Redesigning an antibody Fv against an anti-sigma factor antagonist

The surface this antibody covers is a patch of helices and loops, with hydrophobic side chains set among charged ones, on an anti-sigma factor antagonist from Paracoccaceae. All structures and outcomes here are computed predictions of the interface, untested by experiment.

Target: MNLTVTSDTCKTVVKIEDRRLDAAISTRFKDRMRQIVSKCKNQVTLDMRQVDFMDSSGLGAMIAVHKAMPAGVPLILSGLTPNVGRVFKLTRMDTVFVIEDSSDLKREAG

Starting design: VH: QVQLQQWGAGLLKPSETLSLTCAVYGGSLSDDSWSWIRQPPGKGLEWIGEIRDVEDTLYNPSLKSRVTISVDTSKNQFSLKLSSVTAADTAVYYCARTESDDSQKAMVNWGQGTLVTVSS VL: DVVMTQSPLSLPVTPGEPASISCRSSQSHDDEFGISRTDWYLQKPGQSPQLLIYLNWRRASGVPDRFSGSGSGTDFTLKISRVEAEDVGVYYCMQVTPEGSTFGQGTKVEIK

A model of the two together, with the target as the first chain:
Amino acid sequence: MNLTVTSDTCKTVVKIEDRRLDAAISTRFKDRMRQIVSKCKNQVTLDMRQVDFMDSSGLGAMIAVHKAMPAGVPLILSGLTPNVGRVFKLTRMDTVFVIEDSSDLKREAG
Amino acid sequence: QVQLQQWGAGLLKPSETLSLTCAVYGGSLSDDSWSWIRQPPGKGLEWIGEIRDVEDTLYNPSLKSRVTISVDTSKNQFSLKLSSVTAADTAVYYCARTESDDSQKAMVNWGQGTLVTVSS
Amino acid sequence: DVVMTQSPLSLPVTPGEPASISCRSSQSHDDEFGISRTDWYLQKPGQSPQLLIYLNWRRASGVPDRFSGSGSGTDFTLKISRVEAEDVGVYYCMQVTPEGSTFGQGTKVEIK
């Protein structure tokens, strides 16, 4: 489970280096993210552009991270790959997560 | 600017089917999410349901057995049917548009409202 | 079914003063997988509703910065830092989930 964390005074960017967000890593991912976001006072961007697979365990971990965000600290998902974006759209989780570049999801569907 | 115009029969008898149409001007149906909302006289708003990507419907569980939302892309219109009406269905009905890629925004455009009265 | 409970239901205000409206979801704190967002609408007298706030805190286009949204979990707040006469009407919160949306009962804001 590899995360690259970059912070400044305005935001925190967490890059997921793993290609898969699945049952093998979802618990460690969830626990690491809770620790990272618990200290954040500004927006957190989760860079997912290397993630090309996500199963129900991975989605469950994403939900747990969203629920762990401090009040007033937005979680923003960035760089969703087509396969991962499809999971969000099919589950309607795209209606409750903040997703940058959501036009890419629309373009892939069409 | 996207504008919504709605119409339909304003007076119904119990057991009839409510049928309303919303025409979309200045935009395409296939790009956004389209909703119906109602407001009984003097009361609050109630979300009825929505359709996105022309075919993906989601309905209020309390109404789902009686509700159909559908699209006519050739006319750039979407519609509401509510079967088996009673006096409790008397309300002003609104159509609304969610301008978003994948529903990131909320209902930014609303129709003018149509009062539907179900006789007792 | 989810119920959104607004408080207060009636809010008389003096122009220039702040106002605050609460919205609470009946969604259980024990629902580990329950996830939602809150949007806020204003219905001015004789008008269709208009969007104020979406995704908990984002202001819709053209909405003045005296309006702000906040909250998390099951508790959400709309604040007006300085009420103006044009702000009268009924304010509705709406919970959005992947399974559907639910309005609160509304809060009527009026000049006293």
């Amino acid at each position: 489970m590899n995360l690259t964390v970059t912070s400044d005074t305005c935001k925190t960017v967490v890059k997921i280096e793993d290609r898969r967000l699945d049952a093998a890593i979802s618990t460690r991912f969830k626990d690491r993210m809770r620790q990272i976001v618990s200290k954040c006072k500004n927006q957190v961007t989760l860079d997912m552009r290397q993630v090309d697979f996500m199963d129900s365990s991975g989605l469950g971990a994403m939900i747990a991270v969203h629920k762990a965000m401090p009040a007033g600290v937005p979680l923003i998902l960035s760089g969703l790959t087509p396969n991962v974006g499809r999971v969000f759209k099919l589950t309607r989780m795209d209606t409750v997560f903040v997703i940058e570049d959501s036009s890419d999801l629309k373009r892939e569907a069409g | 600017q996207v504008q919504l115009q709605q119409w339909g029969a304003g007076l119904l008898k119990p057991s009839e089917t409510l049928s309303l149409t919303c025409a979309v001007y200045g935009g395409s149906l296939s790009d956004d999410s389209w909703s119906w909302i109602r407001q009984p006289p003097g009361k609050g708003l109630e979300w009825i349901g929505e359709i996105r990507d022309v075919e993906d419907t989601l309905y209020n569980p309390s109404l789902k057995s009686r509700v159909t939302i559908s699209v006519d892309t050739s006319k750039n219109q979407f519609s509401l049917k509510l079967s088996s009406v009673t006096a409790a269905d008397t309300a002003v009905y609104y159509c609304a548009r969610t301008e978003s890629d994948d529903s990131q925004k909320a209902m930014v455009n609303w129709g003018q409202g149509t009062l539907v009265t179900v006789s007792s | 079914d989810v119920v959104m409970t607004q408080s207060p239901l009636s809010l008389p205000v003096t122009p220039g003063e702040p106002a605050s409206i609460s919205c609470r979801s009946s969604q259980s704190h024990d629902d580990e997988f329950g996830i939602s967002r809150t949007d806020w609408y204003l219905q001015k007298p004789g008008q269709s509703p208009q969007l104020l706030i979406y995704l908990n805190w984002r202001r819709a286009s053209g909405v003045p910065d005296r309006f702000s949204g906040s909250g998390s979990g099951t508790d959400f707040t709309l604040k007006i830092s300085r009420v103006e006469a044009e702000d009268v009407g009924v304010y509705y919160c709406m919970q959005v989930t992947p399974e559907g949306s639910t309005f609160g009962q509304g809060t009527k804001v009026e000049i006293k």

Numbering runs sequentially along each chain, rather than by an antibody scheme. Binder residues are labelled VH or VL, and all others belong to the target.

At the outset, VL Ile35 in CDR-L1 lies against the target's Ile63, His66, Met93, Val96 and Phe97. CDR-H2 supplies salt bridges: VH Glu50 and VH Asp56 to Arg92, VH Asp53 to Lys89, and VH Arg52 to Asp94. Each step is compared with the working design, the best found up to that point.

1. Changing VL Phe33 to Trp and VL Trp57 to Phe gives a variant that scores above the starting design. In CDR-L1, the phenylalanine only grazes Gly60, Ile63 and Lys67, whereas tryptophan packs against Leu59, Gly60 and Ile63. Glycine leaves room on a helix face, which the larger ring plausibly fills. In CDR-L2, either ring at VL 57 rests on Pro74. Both substitutions enter the working design, though their separate effects are unknown.

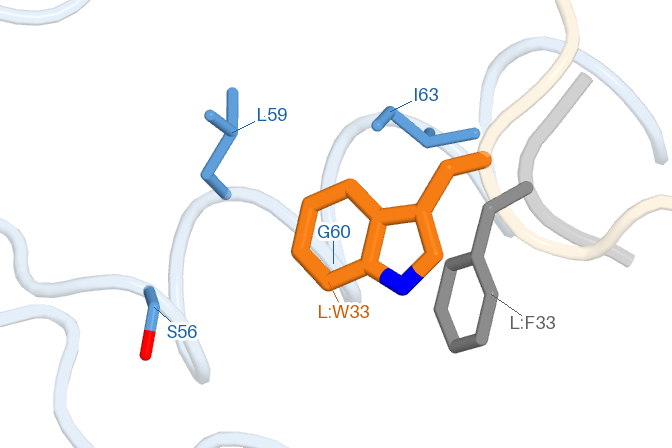
VL Phe33 to Trp beside target Ser56, Leu59, Gly60 and Ile63, with the old side chain gray, the new one orange and target residues blue. In every panel, a dashed line is a polar contact in that particular model; the text counts only contacts that most of the models share.

2. With VH Thr57 to Ile, VL Arg37 to Lys and VL Pro98 to Val, the design scores below the working design. Arginine in CDR-L1 donates a hydrogen bond to the backbone of Thr95, while the shorter lysine only lies against Val96, so charge alone seems not to preserve that bond. Valine in CDR-L3 covers Arg92 and Met93 as proline does. Isoleucine gives up threonine's faint contact with Arg92, and nearby VH Asp53 loses its salt bridge to Lys89. The lost polar contacts may explain the decline.

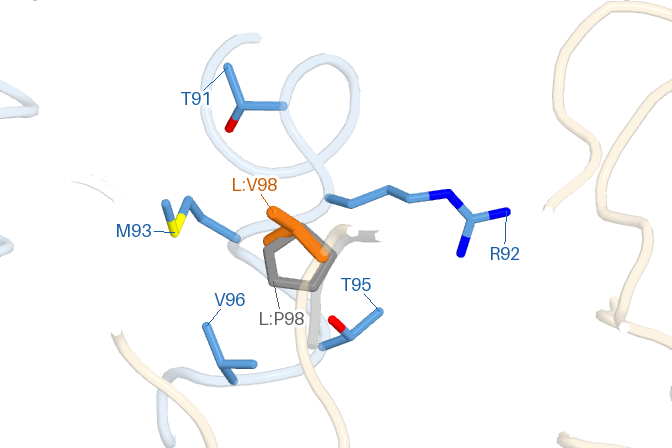
VL Pro98 to Val with target Thr91, Arg92, Met93, Thr95 and Val96.

3. VL Glu32 to Arg, paired with VL Phe57 to Trp, also scores below the working design. The glutamate brushes Ile63 and Lys67, but arginine finds no lasting partner, perhaps because it brings positive charge near that lysine. The restored tryptophan sits on Pro74 and adds nothing evident over phenylalanine. Farther away, VH Asp102 loses its contacts with Ile99, Glu100 and Asp101, a change the local chemistry does not explain.

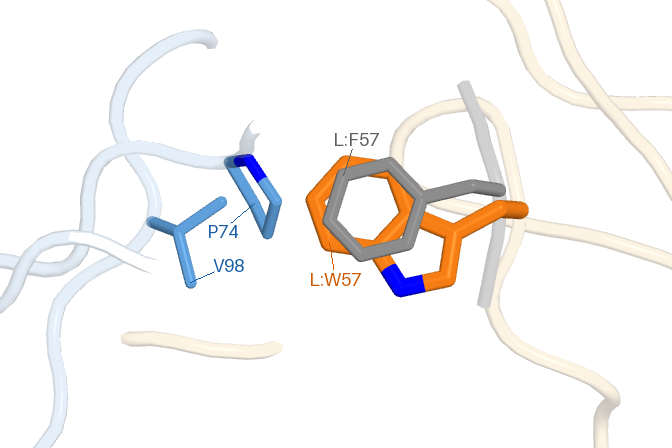
VL Phe57 to Trp next to target Pro74 and Val98.

4. The combination of VH Asp102 to Glu and VL Val96 to Leu scores far below the working design, and the complex can no longer be modelled reliably. The aspartate in CDR-H3 fits against Ile99, Glu100 and Asp101 and hydrogen-bonds to the backbone of Asp101. The valine in CDR-L3 lightly meets the target's Thr95 and Val96. Each substitution adds just one carbon, which suggests that at least one site has little room to spare.

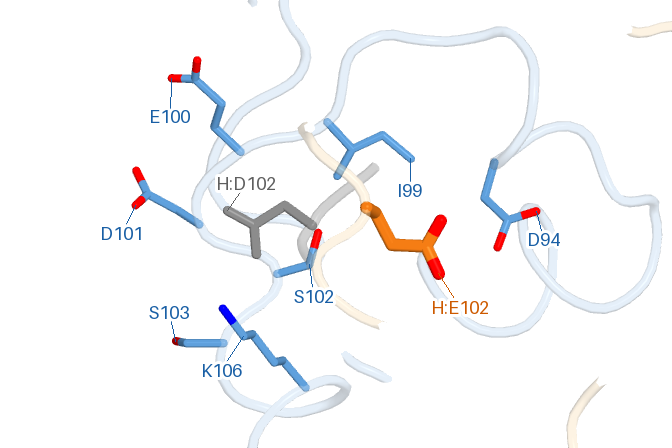
VH Asp102 to Glu, overlaid on the earlier design's pose, near target Ile99, Glu100, Asp101, Ser102 and Lys106.

5. When VH Ser103 becomes Phe and VL Arg58 becomes His, the result scores far below the working design, again with no dependable placement on the target. The serine in CDR-H3 hydrogen-bonds to the backbone of Phe97 and Ile99; a phenyl ring has no hydroxyl and needs much more space. The arginine in CDR-L2 forms a salt bridge with Glu100, which the shorter, mostly neutral histidine is unlikely to match. Either change could be responsible.

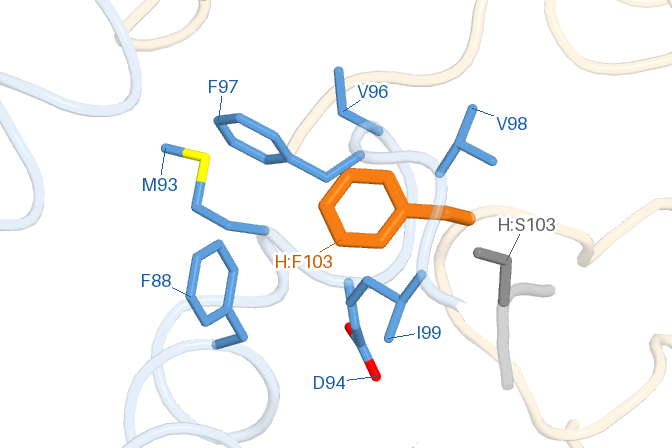
VH Ser103 to Phe, overlaid on the earlier design's pose, among target Met93, Asp94, Phe97, Val98 and Ile99.

6. In CDR-H3, VH Ser100 to His, VH Gln104 to Lys and VH Ala106 to Gly together score above the working design. Lysine keeps glutamine's packing on Thr95 and adds a main-chain hydrogen bond with Asp94. Histidine just reaches Asp94, where serine had no stable contact, and VH 106 stays off the target. Elsewhere, VL Phe57 gains Val98 and VL Pro98 gains a backbone hydrogen bond to Arg92, although VH Glu50 loses its salt bridge. The loop may simply settle better as a whole. All three substitutions are carried forward.

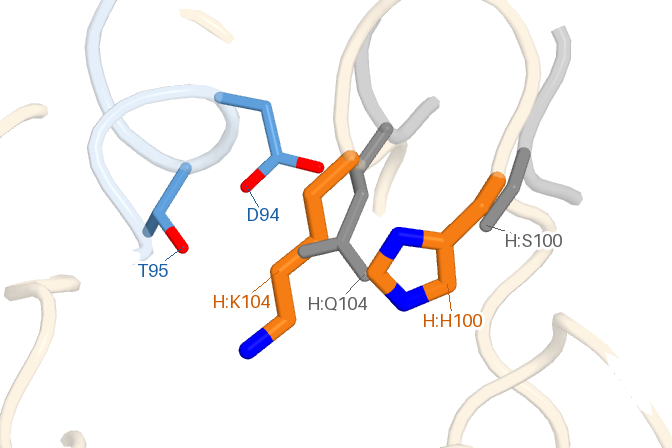
VH Gln104 to Lys and VH Ser100 to His beside target Asp94 and Thr95.

7. A variant carrying VH Thr57 to Ile and VL Arg58 to Asn scores far below the working design. Short, uncharged asparagine gives up the salt bridge to Glu100 and merely skims Val98. As in step 2, isoleucine makes no lasting contact and the bridge from VH Asp53 to Lys89 disappears. Losing a charge pair on each chain is a likely cause.

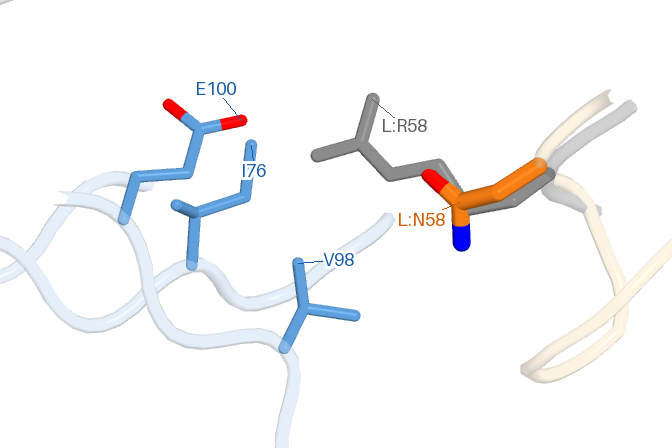
VL Arg58 to Asn with target Ile76, Val98 and Glu100.

8. Substituting VH Asp56 to Trp and VL Arg37 to Tyr yields a design that scores far below the working design and has no trustworthy docked structure. The aspartate pairs with Arg92, and the arginine bonds to the backbone of Thr95. Bulky, neutral rings probably reproduce neither interaction and may crowd these sites.

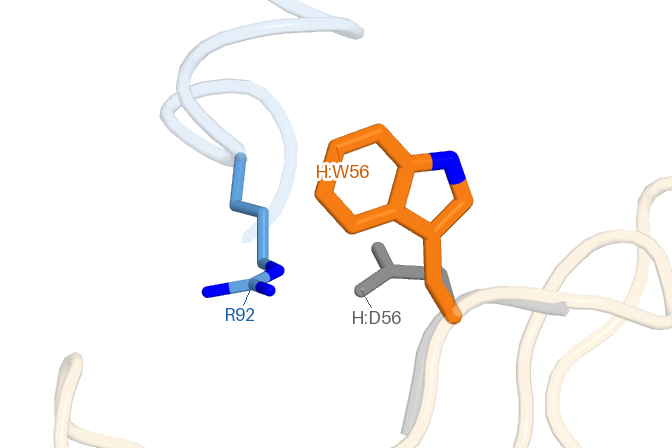
VH Asp56 to Trp, overlaid on the earlier design's pose, beside target Arg92.

9. VH Ser103 to Gly, VL His29 to Pro and VL Glu99 to Thr score about level with the working design, which stays unchanged. Glycine gives up serine's hydrogen bonds to Phe97 and Ile99 and only grazes Asp94 and Ile99. Neither VL position holds a steady target contact, before or after. Read alongside step 5, this suggests that small size may matter more at VH 103 than the hydroxyl does.

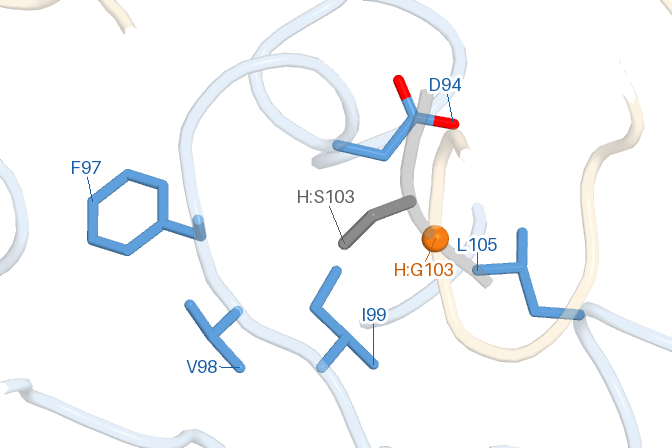
VH Ser103 to Gly near target Asp94, Phe97, Val98, Ile99 and Leu105.

10. With VH Leu58 to Phe and VL Phe57 to Tyr, the variant scores far below the working design. Leucine in CDR-H2 packs along Arg92, but the flat, rigid phenylalanine scarcely meets it, and VL Pro98 loses its backbone bond to Arg92 and its contact with Met93. Tyrosine keeps Pro74 and Val98 and adds Ile76, though its hydroxyl may be poorly suited to such nonpolar neighbours. The added contact evidently does not offset the losses.

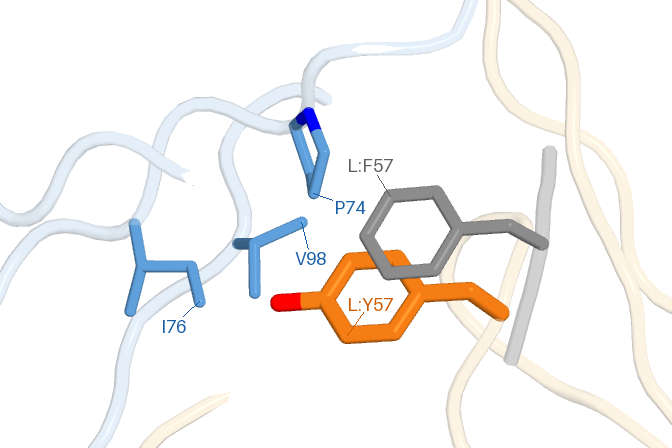
VL Phe57 to Tyr against target Pro74, Ile76 and Val98.

11. The pair VH Lys104 to His and VL Gly34 to Glu scores on a par with the working design and is not kept. Histidine still rests on Thr95 but lacks the main-chain bond with Asp94. Glutamate in CDR-L1 retains glycine's hydrogen bond to Lys67, which uses the binder's backbone, and forms no salt bridge. Small gains, such as a backbone bond from VL His29 to Lys67, may balance the losses.

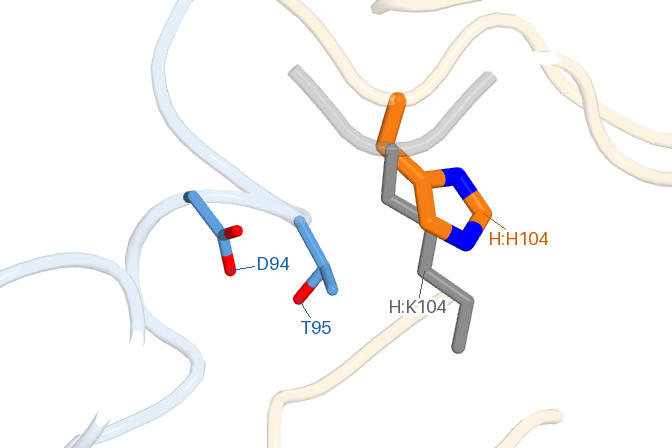
VH Lys104 to His beside target Asp94 and Thr95.

12. Replacing VL Gly34 with Ser and VL Gly100 with Ser gives a design that scores above the working design. VL 34 keeps its backbone bond to Lys67, and VL 100 in CDR-L3 remains clear of the target. On the other chain, VH Asp102 gains hydrogen bonds to Ser102 and the backbone of Asp101. Contacts at the substituted sites do not explain the improvement, but serine is less flexible than glycine and may steady the loops. Both substitutions join the working design.

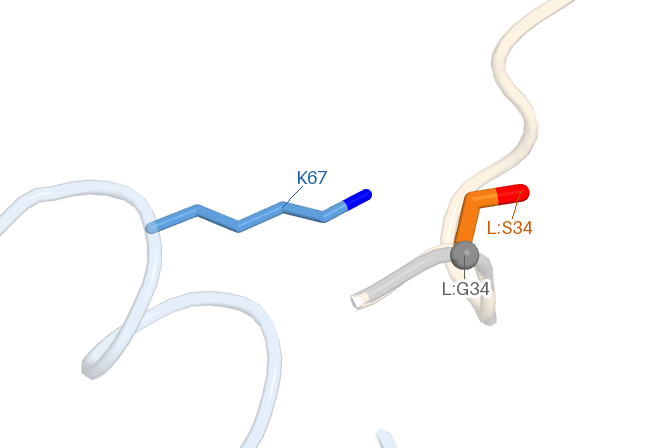
VL Gly34 to Ser next to target Lys67.

13. Together, VH Asp32 to Gly, VL Arg37 to Met and VL Phe57 to Tyr score below the working design. Methionine packs against His66 and Val96 but cannot donate arginine's hydrogen bond to Thr95. Tyrosine holds Pro74 and this time loses Val98. VH 32 in CDR-H1 has no steady contact in either form. As in step 2, trading the arginine's bond for packing appears unfavourable, though the other substitutions may contribute.

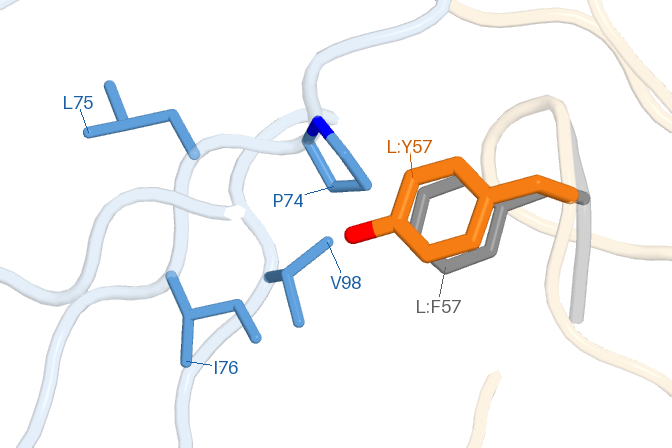
VL Phe57 to Tyr with target Pro74, Leu75, Ile76 and Val98.

14. VH Asp102 to Val, combined with VH Lys104 to Tyr, scores far below the working design. The aspartate packs on Ile99 and Glu100, hydrogen-bonds to Ser102 and the backbone of Asp101, and forms a salt bridge with Lys106. Nonpolar valine only rests against Asp101. Tyrosine keeps Thr95 but loses the bond with Asp94. Because step 11 tolerates that same loss, the aspartate is the likelier cause, though tyrosine's bulk cannot be excluded.

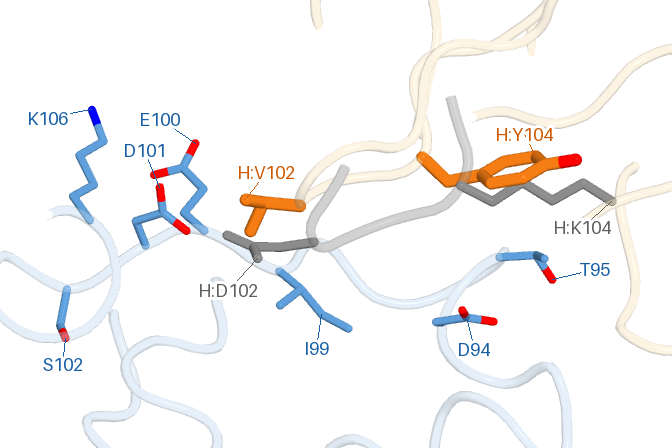
VH Asp102 to Val and VH Lys104 to Tyr near target Asp94, Thr95, Asp101, Ser102 and Lys106.

The best design overall is that of step 12, which scores far above the starting design and has a confidently predicted interface. It carries VH His100, VH Lys104 and VH Gly106, with VL Trp33, VL Ser34, VL Phe57 and VL Ser100.

Final design: VH: QVQLQQWGAGLLKPSETLSLTCAVYGGSLSDDSWSWIRQPPGKGLEWIGEIRDVEDTLYNPSLKSRVTISVDTSKNQFSLKLSSVTAADTAVYYCARTEHDDSKKGMVNWGQGTLVTVSS VL: DVVMTQSPLSLPVTPGEPASISCRSSQSHDDEWSISRTDWYLQKPGQSPQLLIYLNFRRASGVPDRFSGSGSGTDFTLKISRVEAEDVGVYYCMQVTPESSTFGQGTKVEIK

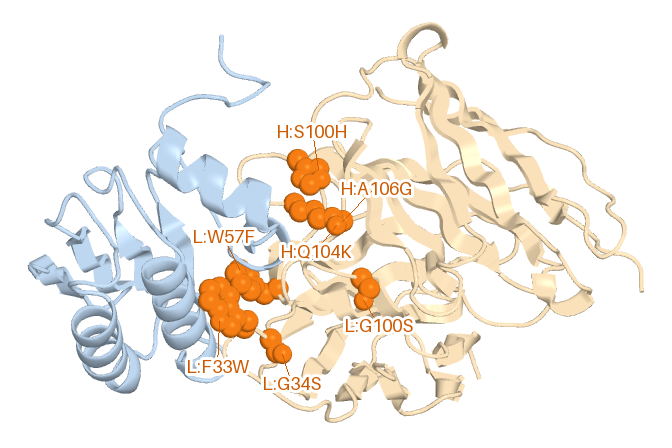
The whole final complex, with the target pale blue, the binder pale orange and side chains that differ from the start as orange spheres.

On this target, the predictions favor hydrophobic packing bordered by well-placed polar groups, although no substitution was tested alone. The nonpolar contacts come from a large aromatic at VL 33 over Leu59, Gly60 and Ile63, isoleucine at VL 35 against Met93, Val96 and Phe97, phenylalanine at VL 57 on Pro74 and Val98, and leucine at VH 58 along Arg92.

Around these, the favored designs keep aspartates at VH 53, VH 56 and VH 102, facing Lys89, Arg92 and Lys106. Arginines at VH 52 and VL 58 meet Asp94 and Glu100, and another at VL 37 reaches the backbone of Thr95. A small residue suits VH 103, while VH 104 and VL 34 accept some variety.

The predictions argue against replacing VL Arg37, VL Arg58 or VH Asp102, and against bulky rings at VH 56, VH 58 or VH 103. Tyrosine at VL 57 and isoleucine at VH 57 also appear only in variants that score below the working design.